A nanobody against the bacterial glycine cleavage system H protein

A lysine at the tip of a hairpin distinguishes this site on the bacterial glycine cleavage system H protein, being the residue that carries its lipoyl cofactor. Neither the structures nor the effects on binding described here were measured; all came from a model that predicted each complex and assessed its interface.

Target sequence: MSYPDDRQYTKDHEWIRVAGDTAEVGITDYAQQQLGDVVYVELPDVGAHVKAGEPFGSIESVKAVSELFAPMGGEVVAVNDRLRQHPEVVNSDPHATWMIKVRVADPSEGAGLLDSRRYQELLA

Starting nanobody: QVQLVESGGGLVQPGGSLRLSCAASGFTLSDYIMTWVRQAPGKGPEWIAVIIRTGRTYRTDSTKGRFTISRDNAKNTLYLQMTSLKPEDTALYYCAKQEDKFGLSYYRGPGTQVTVSS

In silico complex, binder last:
């Protein structure tokens, strides 16, 4: 599958798409394939602060529990409540399924992230 | 260098309790996602409880309410408190250190046998 060019990626298989001073965060198609069927997603409350490279939440699949790492730090301004009742959308539509929206505190943190080409090279 | 050693298993009657221990060395236990897994004869491995770095825990539905994972960071030791044991809980129990960020590989110990029978 293609990995969209409109966003950046982490080596921990999260994506971040910045628009203005906010950014959407989710997991990649590769990550959902490796996890298998997602049954639960734990996300922070609106107003929480997250730090780049640290966990913002966790994800449970039929096979494992994993942590979700923030690509960039900031204040959580939205949480995708759909994931509380329908976590399986992470499997069917991972690149269209944002998990949190963050007001980015330091845009320079994006300098260490991967573009689509480099992320795909990581997967090869 | 990395080592996990489970203990506390044995033969127990139905309805009994056991506390399993997993002593870790060569790494700081609280820096990793740690998991208790069991494997009954003729079955695949089944994760039963997970503790993540923040201390939040998860439990499989099949054991909910009966098994509790915890850790003691000063002793670098993981625990599984098992109560109300049933014959179907008979299995090899081992702890596992998650090696990658999405749970695709694990380092596991040799395990400790739990046998529930009268």
């Amino acid at each position: 599958m293609s990995y969209p060019d409109d966003r950046q990626y982490t080596k921990d298989h999260e994506w971040i798409r910045v628009a203005g001073d906010t950014a959407e965060v989710g997991i990649t198609d590769y990550a959902q394939q490796q996890l298998g069927d997602v049954v639960y997603v734990e996300l922070p409350d609106v107003g929480a602060h997250v730090k780049a490279g640290e966990p913002f939440g966790s994800i449970e699949s039929v096979k494992a529990v994993s942590e979700l790492f923030a690509p960039m730090g900031g204040e959580v301004v939205a949480v995708n409540d759909r994931l509380r009742q329908h976590p399986e959308v992470v499997n069917s539509d991972p690149h269209a399924t944002w998990m949190i929206k963050v007001r980015v505190a330091d845009p320079s943190e994006g300098a260490g992230l991967l573009d689509s080409r480099r992320y795909q090279e990581l997967l090869a | 260098q990395v080592q996990l050693v489970e203990s506390g298993g044995g033969l127990v009657q139905p309805g009994g309790s056991l506390r399993l221990s997993c002593a870790a060395s060569g790494f700081t236990l609280s820096d990793y996602i740690m998991t208790w897994v069991r494997q009954a004869p003729g079955k695949g491995p089944e994760w039963i409880a997970v503790i993540i770095r923040t201390g939040r825990t998860y439990r499989t539905d099949s054991t909910k309410g009966r098994f509790t994972i915890s850790r003691d960071n000063a002793k670098n030791t993981l625990y599984l408190q098992m109560t109300s044991l049933k014959p179907e809980d008979t299995a090899l129990y081992y702890c596992a250190k998650q090696e990658d960020k999405f749970g695709l590989s694990y380092y596991r110990g040799p395990g400790t046998q739990v046998t529930v029978s009268s």

The nanobody's CDR2 lay across the target strands bearing Y40, E42, V65 and E67, beside the hairpin lysine K63, while CDR3 reached toward target D12, H13 and a nearby helix. Each step mutated the template, meaning the best design so far, which was replaced only by a variant that ranked higher. Numbering is sequential along each chain, and residues belong to the binder unless assigned to the target.

Step 1. R53->E + Y58->N + L104->Q replaced an arginine paired with target E67, a tyrosine lying on target Y40, S58, E60 and V65, and a leucine grazing target Q34. The variant ranked lower. No reliable pose emerged, perhaps because one carboxylate now faced another and a broad ring was gone.

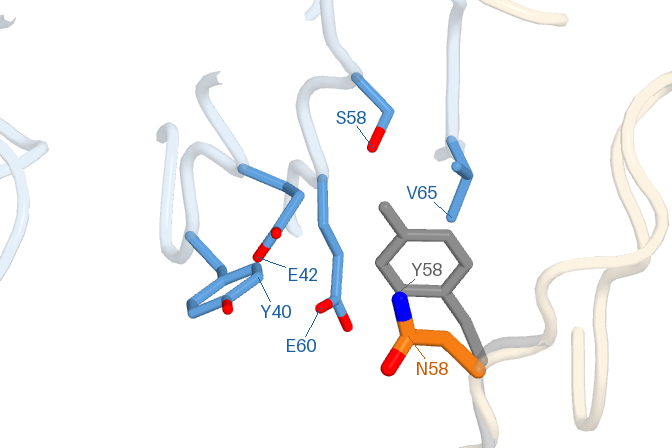
Y58->N, laid onto the template's pose near target Y40, S58 and V65, with the old side chain gray, the new orange and target residues blue. Dashes in these pictures mark polar contacts in a single prediction; the text goes by what most predictions agree on, which may be fewer bonds.

Step 2. Q98->S + F102->A shortened a glutamine brushing target V65 and a phenylalanine seated against target H13, A31 and L35. Affinity was expected to fall sharply. The nanobody could not be placed with confidence; a methyl group probably could not fill the ring's largely nonpolar seat, although the mutations were not separated.

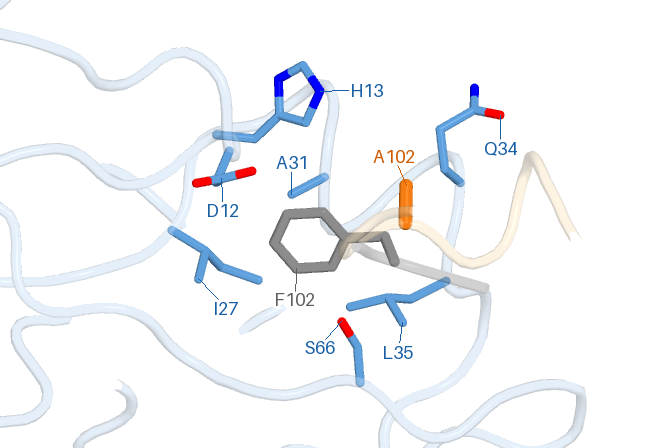
F102->A beside target H13, A31 and L35.

Step 3. K101->R + Y106->F altered a lysine that touched target D12 and made a backbone hydrogen bond to target S66, along with a tyrosine lacking steady contacts. This pair ranked lower. The pose became uncertain, and since charge was conserved, the bulkier guanidinium group may have fitted poorly.

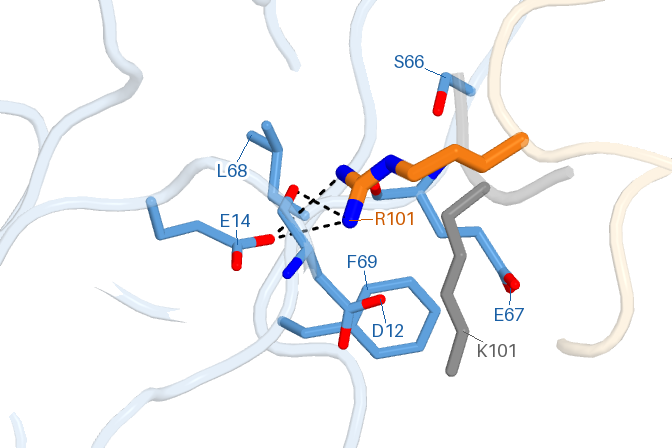
K101->R near target D12, E14 and S66.

Step 4. Y58->V + K101->Q + G103->L changed the ring on the target strands, the lysine against target D12 and a glycine skimming target A64. Together they were expected to reduce affinity. With no dependable pose, lost aromatic surface and a crowded CDR3 remained only possible causes.

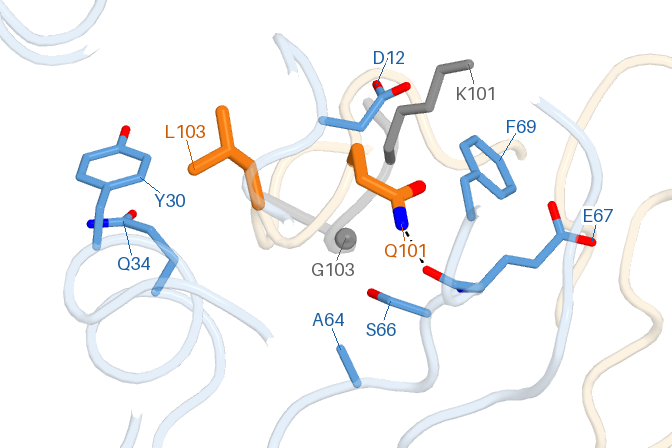
K101->Q + G103->L with target D12, A64 and S66.

Step 5. V50->Q + F102->S put polar groups in place of the valine against target V65 and the ring against target H13, A31 and L35. The design ranked far lower. Its placement was unresolved, plausibly because polar side chains are costly to bury on nonpolar surfaces.

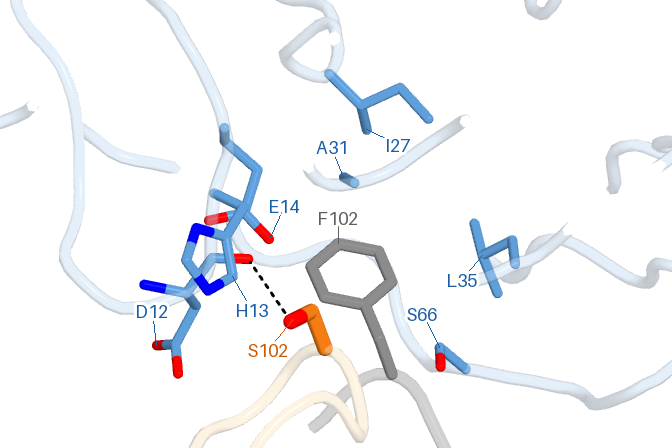
F102->S among target H13, I27, A31 and L35.

Step 6. Y58->F + Y106->F removed two hydroxyls, the first hydrogen-bonded to target S58, the second without a steady partner. The ranking was essentially unchanged, and the template stayed. F58 lost target S58 but still covered target Y40, E60 and V65, suggesting that the ring mattered more than its hydroxyl.

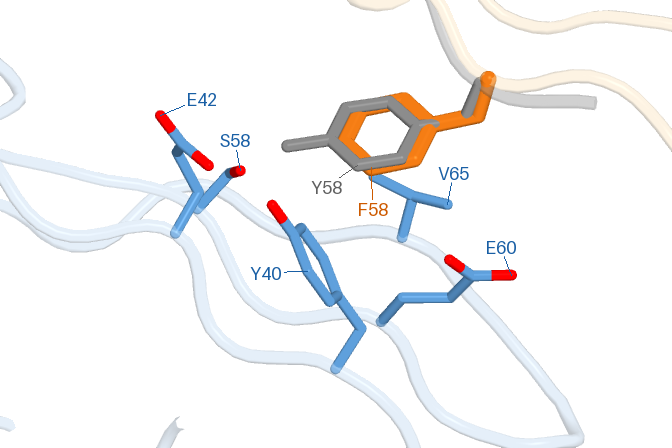
Y58->F with target Y40, S58, E60 and V65.

Step 7. R56->Y + Y58->L + K101->N exchanged the arginine paired with target E42, the ring over target V65 and the lysine at target D12. A large reduction in affinity was expected. No pose was secure, but losing an ion pair and a flat packing surface together could have loosened CDR2.

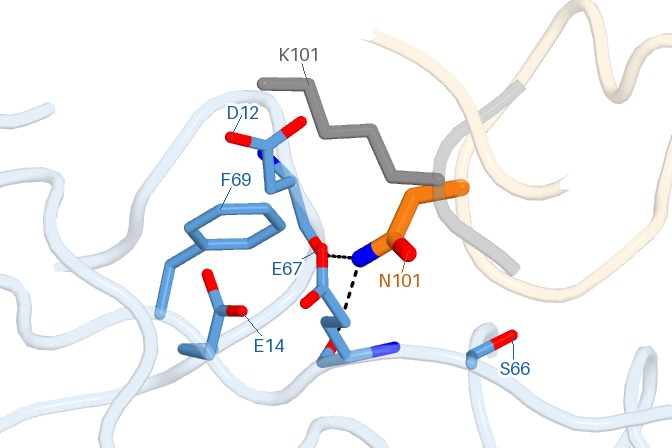
K101->N near target D12, S66 and F69.

Step 8. I33->V + K101->P trimmed a CDR1 residue resting on target S66 and E67 and replaced the lysine touching target D12 and S66. The variant ranked higher and became the template. V33 kept only target E67, and P101 kept target D12 without the backbone hydrogen bond. Meanwhile Q98 gained a hydrogen bond to target S66, and F102 reached target I59 and S66. Proline may have shaped CDR3 so that the ring sat deeper, or the smaller valine may have made room.

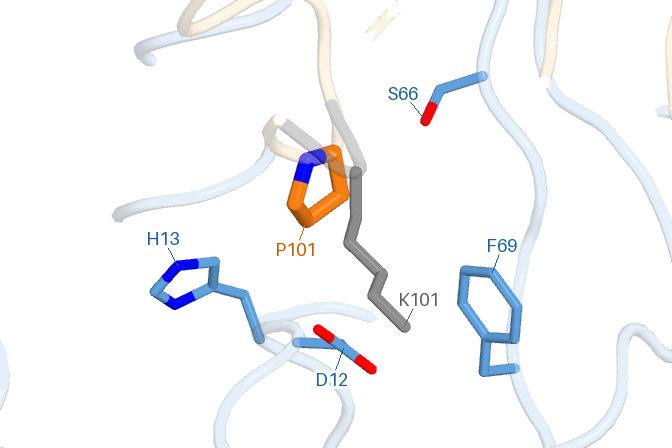
K101->P beside target D12, H13 and S66.

Step 9. R56->K + L104->I changed an arginine that now bonded to target Y40 as well as E42, and a leucine resting on target Q34. The pair was expected to enhance affinity and was carried forward. K56 retained the salt bridge but lost the hydrogen bond to target Y40, while I104 touched both Y30 and Q34 on the target helix. That wider packing seemed the likelier source of the gain.

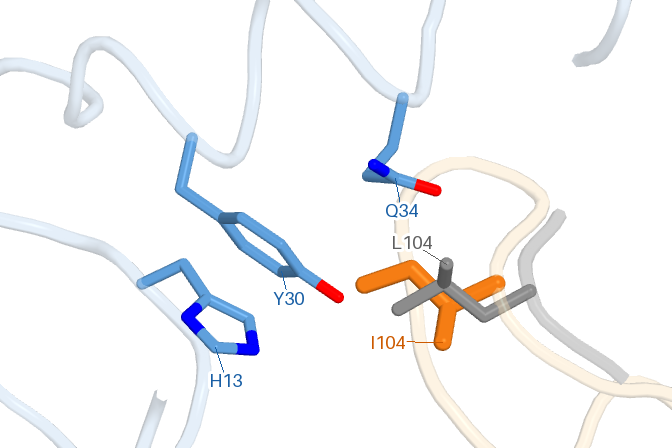
L104->I with target H13, Y30 and Q34.

Step 10. I52->F + Y58->M + Q98->L replaced an isoleucine against target E67, the tyrosine bonded to target S58, and a glutamine bonded to target S66 and the backbone of target V65. The result ranked far lower. Its pose was doubtful; leucine's inability to form those side-chain hydrogen bonds may have compounded a poorer fit in CDR2.

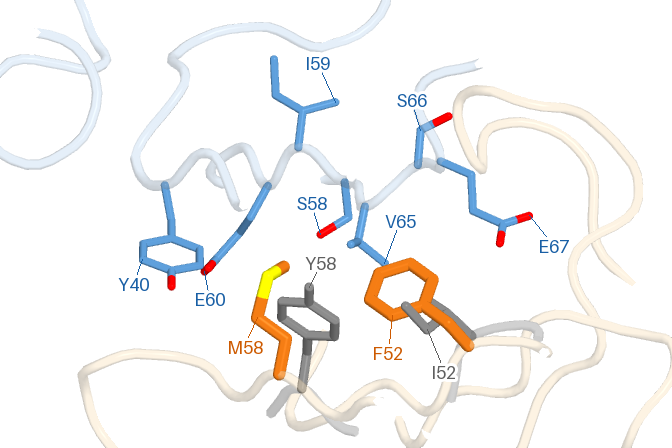
I52->F + Y58->M near target Y40, S58, V65 and E67.

Step 11. R53->K + Y58->L + F102->R altered a partner of target E67, the ring on target Y40 and V65, and the phenylalanine now enclosed by target residues including I27, L35, I59 and L68. These mutations were expected to reduce affinity greatly. No convincing complex was predicted, and a charge in that hydrophobic pocket was a likely contributor.

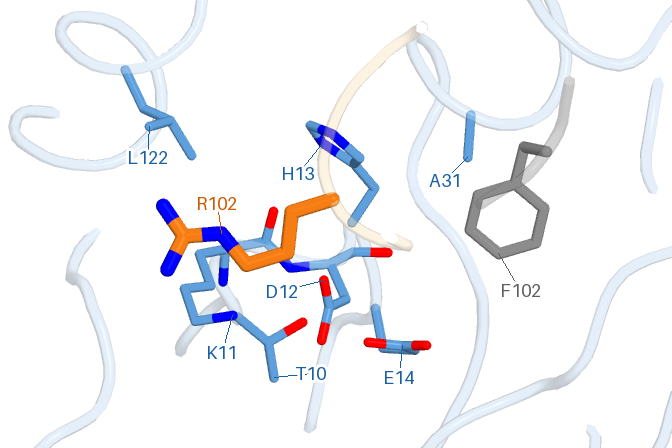
F102->R, laid onto the template's pose, with target D12, H13 and A31.

Step 12. P101->L + G103->S changed the residues flanking F102, which touched target D12 and grazed target A64, respectively. This variant ranked far below the template. It found no settled pose, possibly because proline's rigidity and glycine's freedom had helped the loop present its ring.

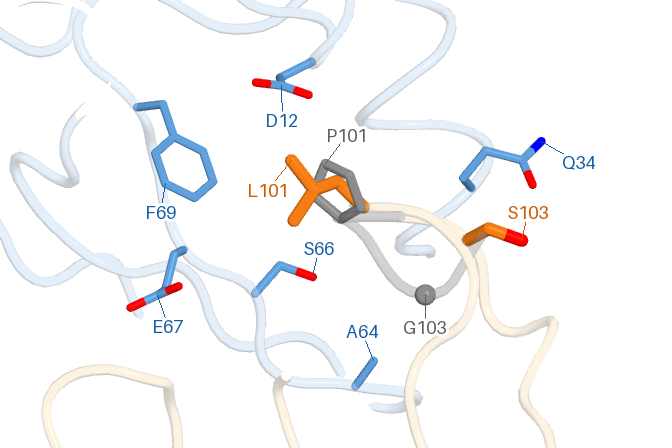
P101->L + G103->S beside target D12, A64 and S66.

Step 13. V50->A + R53->M + G103->Y replaced the valine on target V65, the arginine on target P55 and E67, and the glycine near target A64. Expected affinity dropped steeply. A50 still met target V65 and Y103 lay against target A64, but Y58 left target Y40. M53 kept its packing and backbone hydrogen bond with target E67, losing the salt bridge and target P55. The redistributed bulk may have shifted the nanobody, though no single cause was isolated.

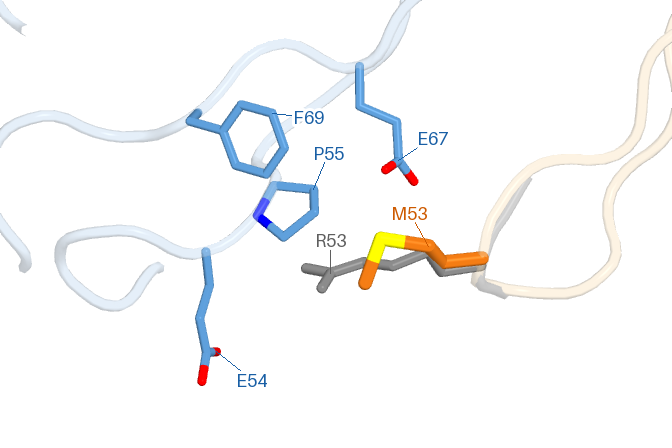
R53->M with target P55, E67 and F69.

Step 14. V33->F + R53->F introduced rings at two positions that touched target E67. The design ranked much lower. Its contacts could not be trusted, but two large nonpolar groups might have crowded the carboxylate and shielded it from water.

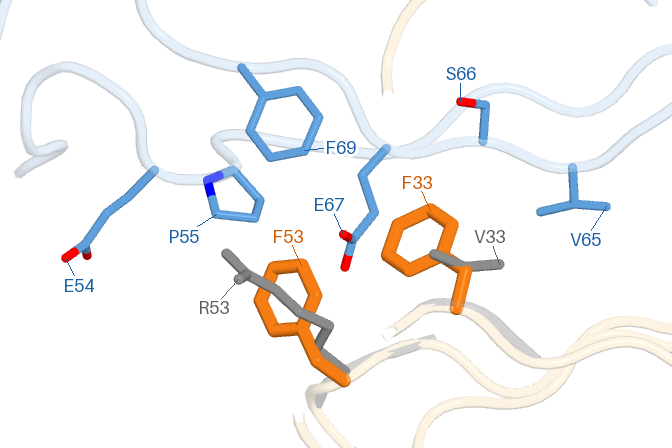
V33->F + R53->F, laid onto the template's pose, near target P55, S66 and E67.

Step 15. K56->R + Y106->F restored arginine opposite target E42 and altered a tyrosine that just reached target A64. The combination was expected to reduce affinity substantially. R56 kept the salt bridge, F106 had no steady contact, R53 lost target P55, and Y58 lost target Y40. These modest changes did not explain so large a drop.

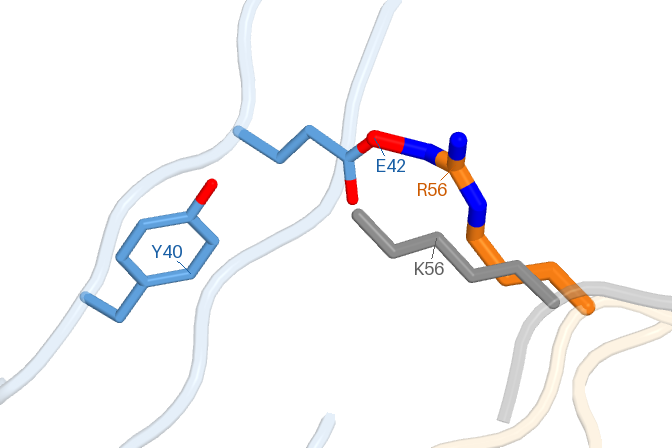
K56->R beside target Y40 and E42.

Step 16. Q98->Y + I104->L replaced the glutamine bonded to target V65 and S66 and the isoleucine on target Y30 and Q34. The variant ranked far lower. No clear pose was obtained; because earlier templates had accommodated L104, the bulky tyrosine was the stronger suspect.

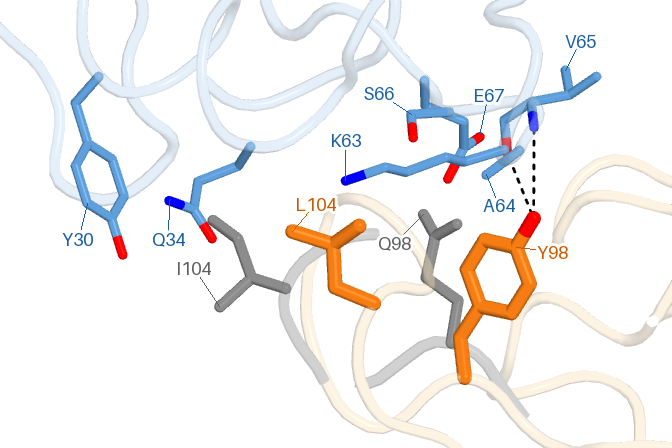
Q98->Y + I104->L with target Y30, Q34, V65 and S66.

Step 17. R53->S + T54->S + K56->R changed the arginine on target P55 and E67, a threonine without steady contacts, and the lysine paired with target E42. The set was expected to enhance affinity and was kept. S53 preserved the backbone hydrogen bond to target E67 and traded the salt bridge for another hydrogen bond, while S54 brushed the same glutamate. R56 paired with target E42 and both packed against and hydrogen-bonded to target Y40, and Y58 regained target E60. Smaller residues at 53 and 54 may have let CDR2 settle so that arginine could engage both partners.

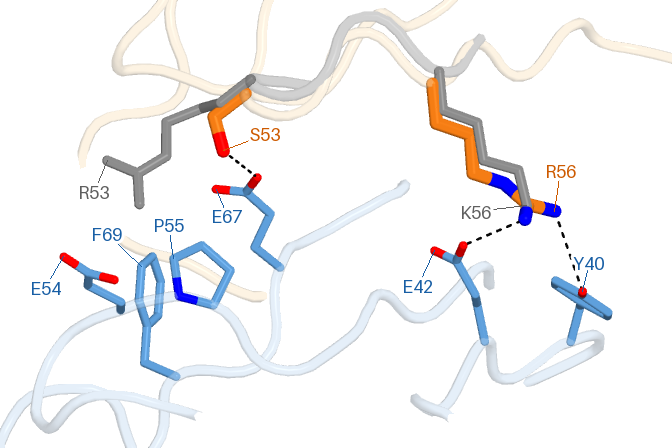
R53->S + K56->R near target Y40, E42, P55 and E67.

The design from step 17 was the best overall and ranked far higher than the start, carrying I33->V + R53->S + T54->S + K101->P + L104->I in a confidently predicted interface.

Final nanobody: QVQLVESGGGLVQPGGSLRLSCAASGFTLSDYVMTWVRQAPGKGPEWIAVIISSGRTYRTDSTKGRFTISRDNAKNTLYLQMTSLKPEDTALYYCAKQEDPFGISYYRGPGTQVTVSS

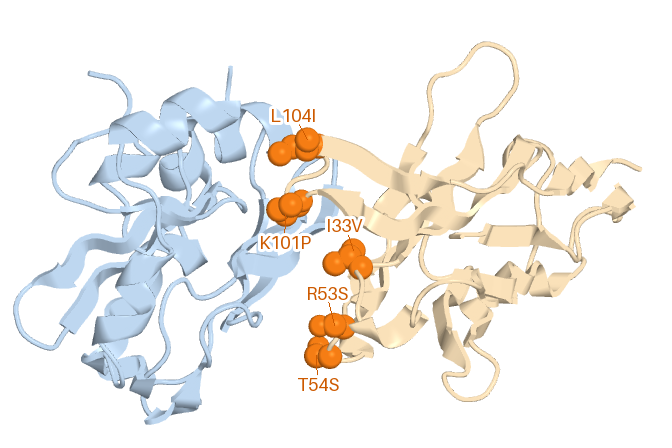
The final complex, with the target pale blue, the binder pale orange and side chains that differ from the start as orange spheres.

In CDR3, the predictions favored phenylalanine at 102, filling the pocket of target H13, I27, A31, L35, I59 and L68, with proline and glycine on either side. They also favored glutamine at 98 for hydrogen bonds to target V65 and S66, and isoleucine at 104 against the target helix.

Along the target strands, the preferred arrangement had an aromatic ring at 58, a positive residue at 56 facing target E42, and a hydrogen-bond donor at 53, not necessarily charged, facing target E67. Aliphatic V33, V50 and I52 covered target V65 and E67, while framework W47, never mutated, met the hairpin at target V62 and K63. Lower-ranked designs included those with small or charged residues at 102, nonaromatic residues at 58, or added bulk at 33, 52, 98 or 103. Since mutations always came in groups, these preferences remained inferences.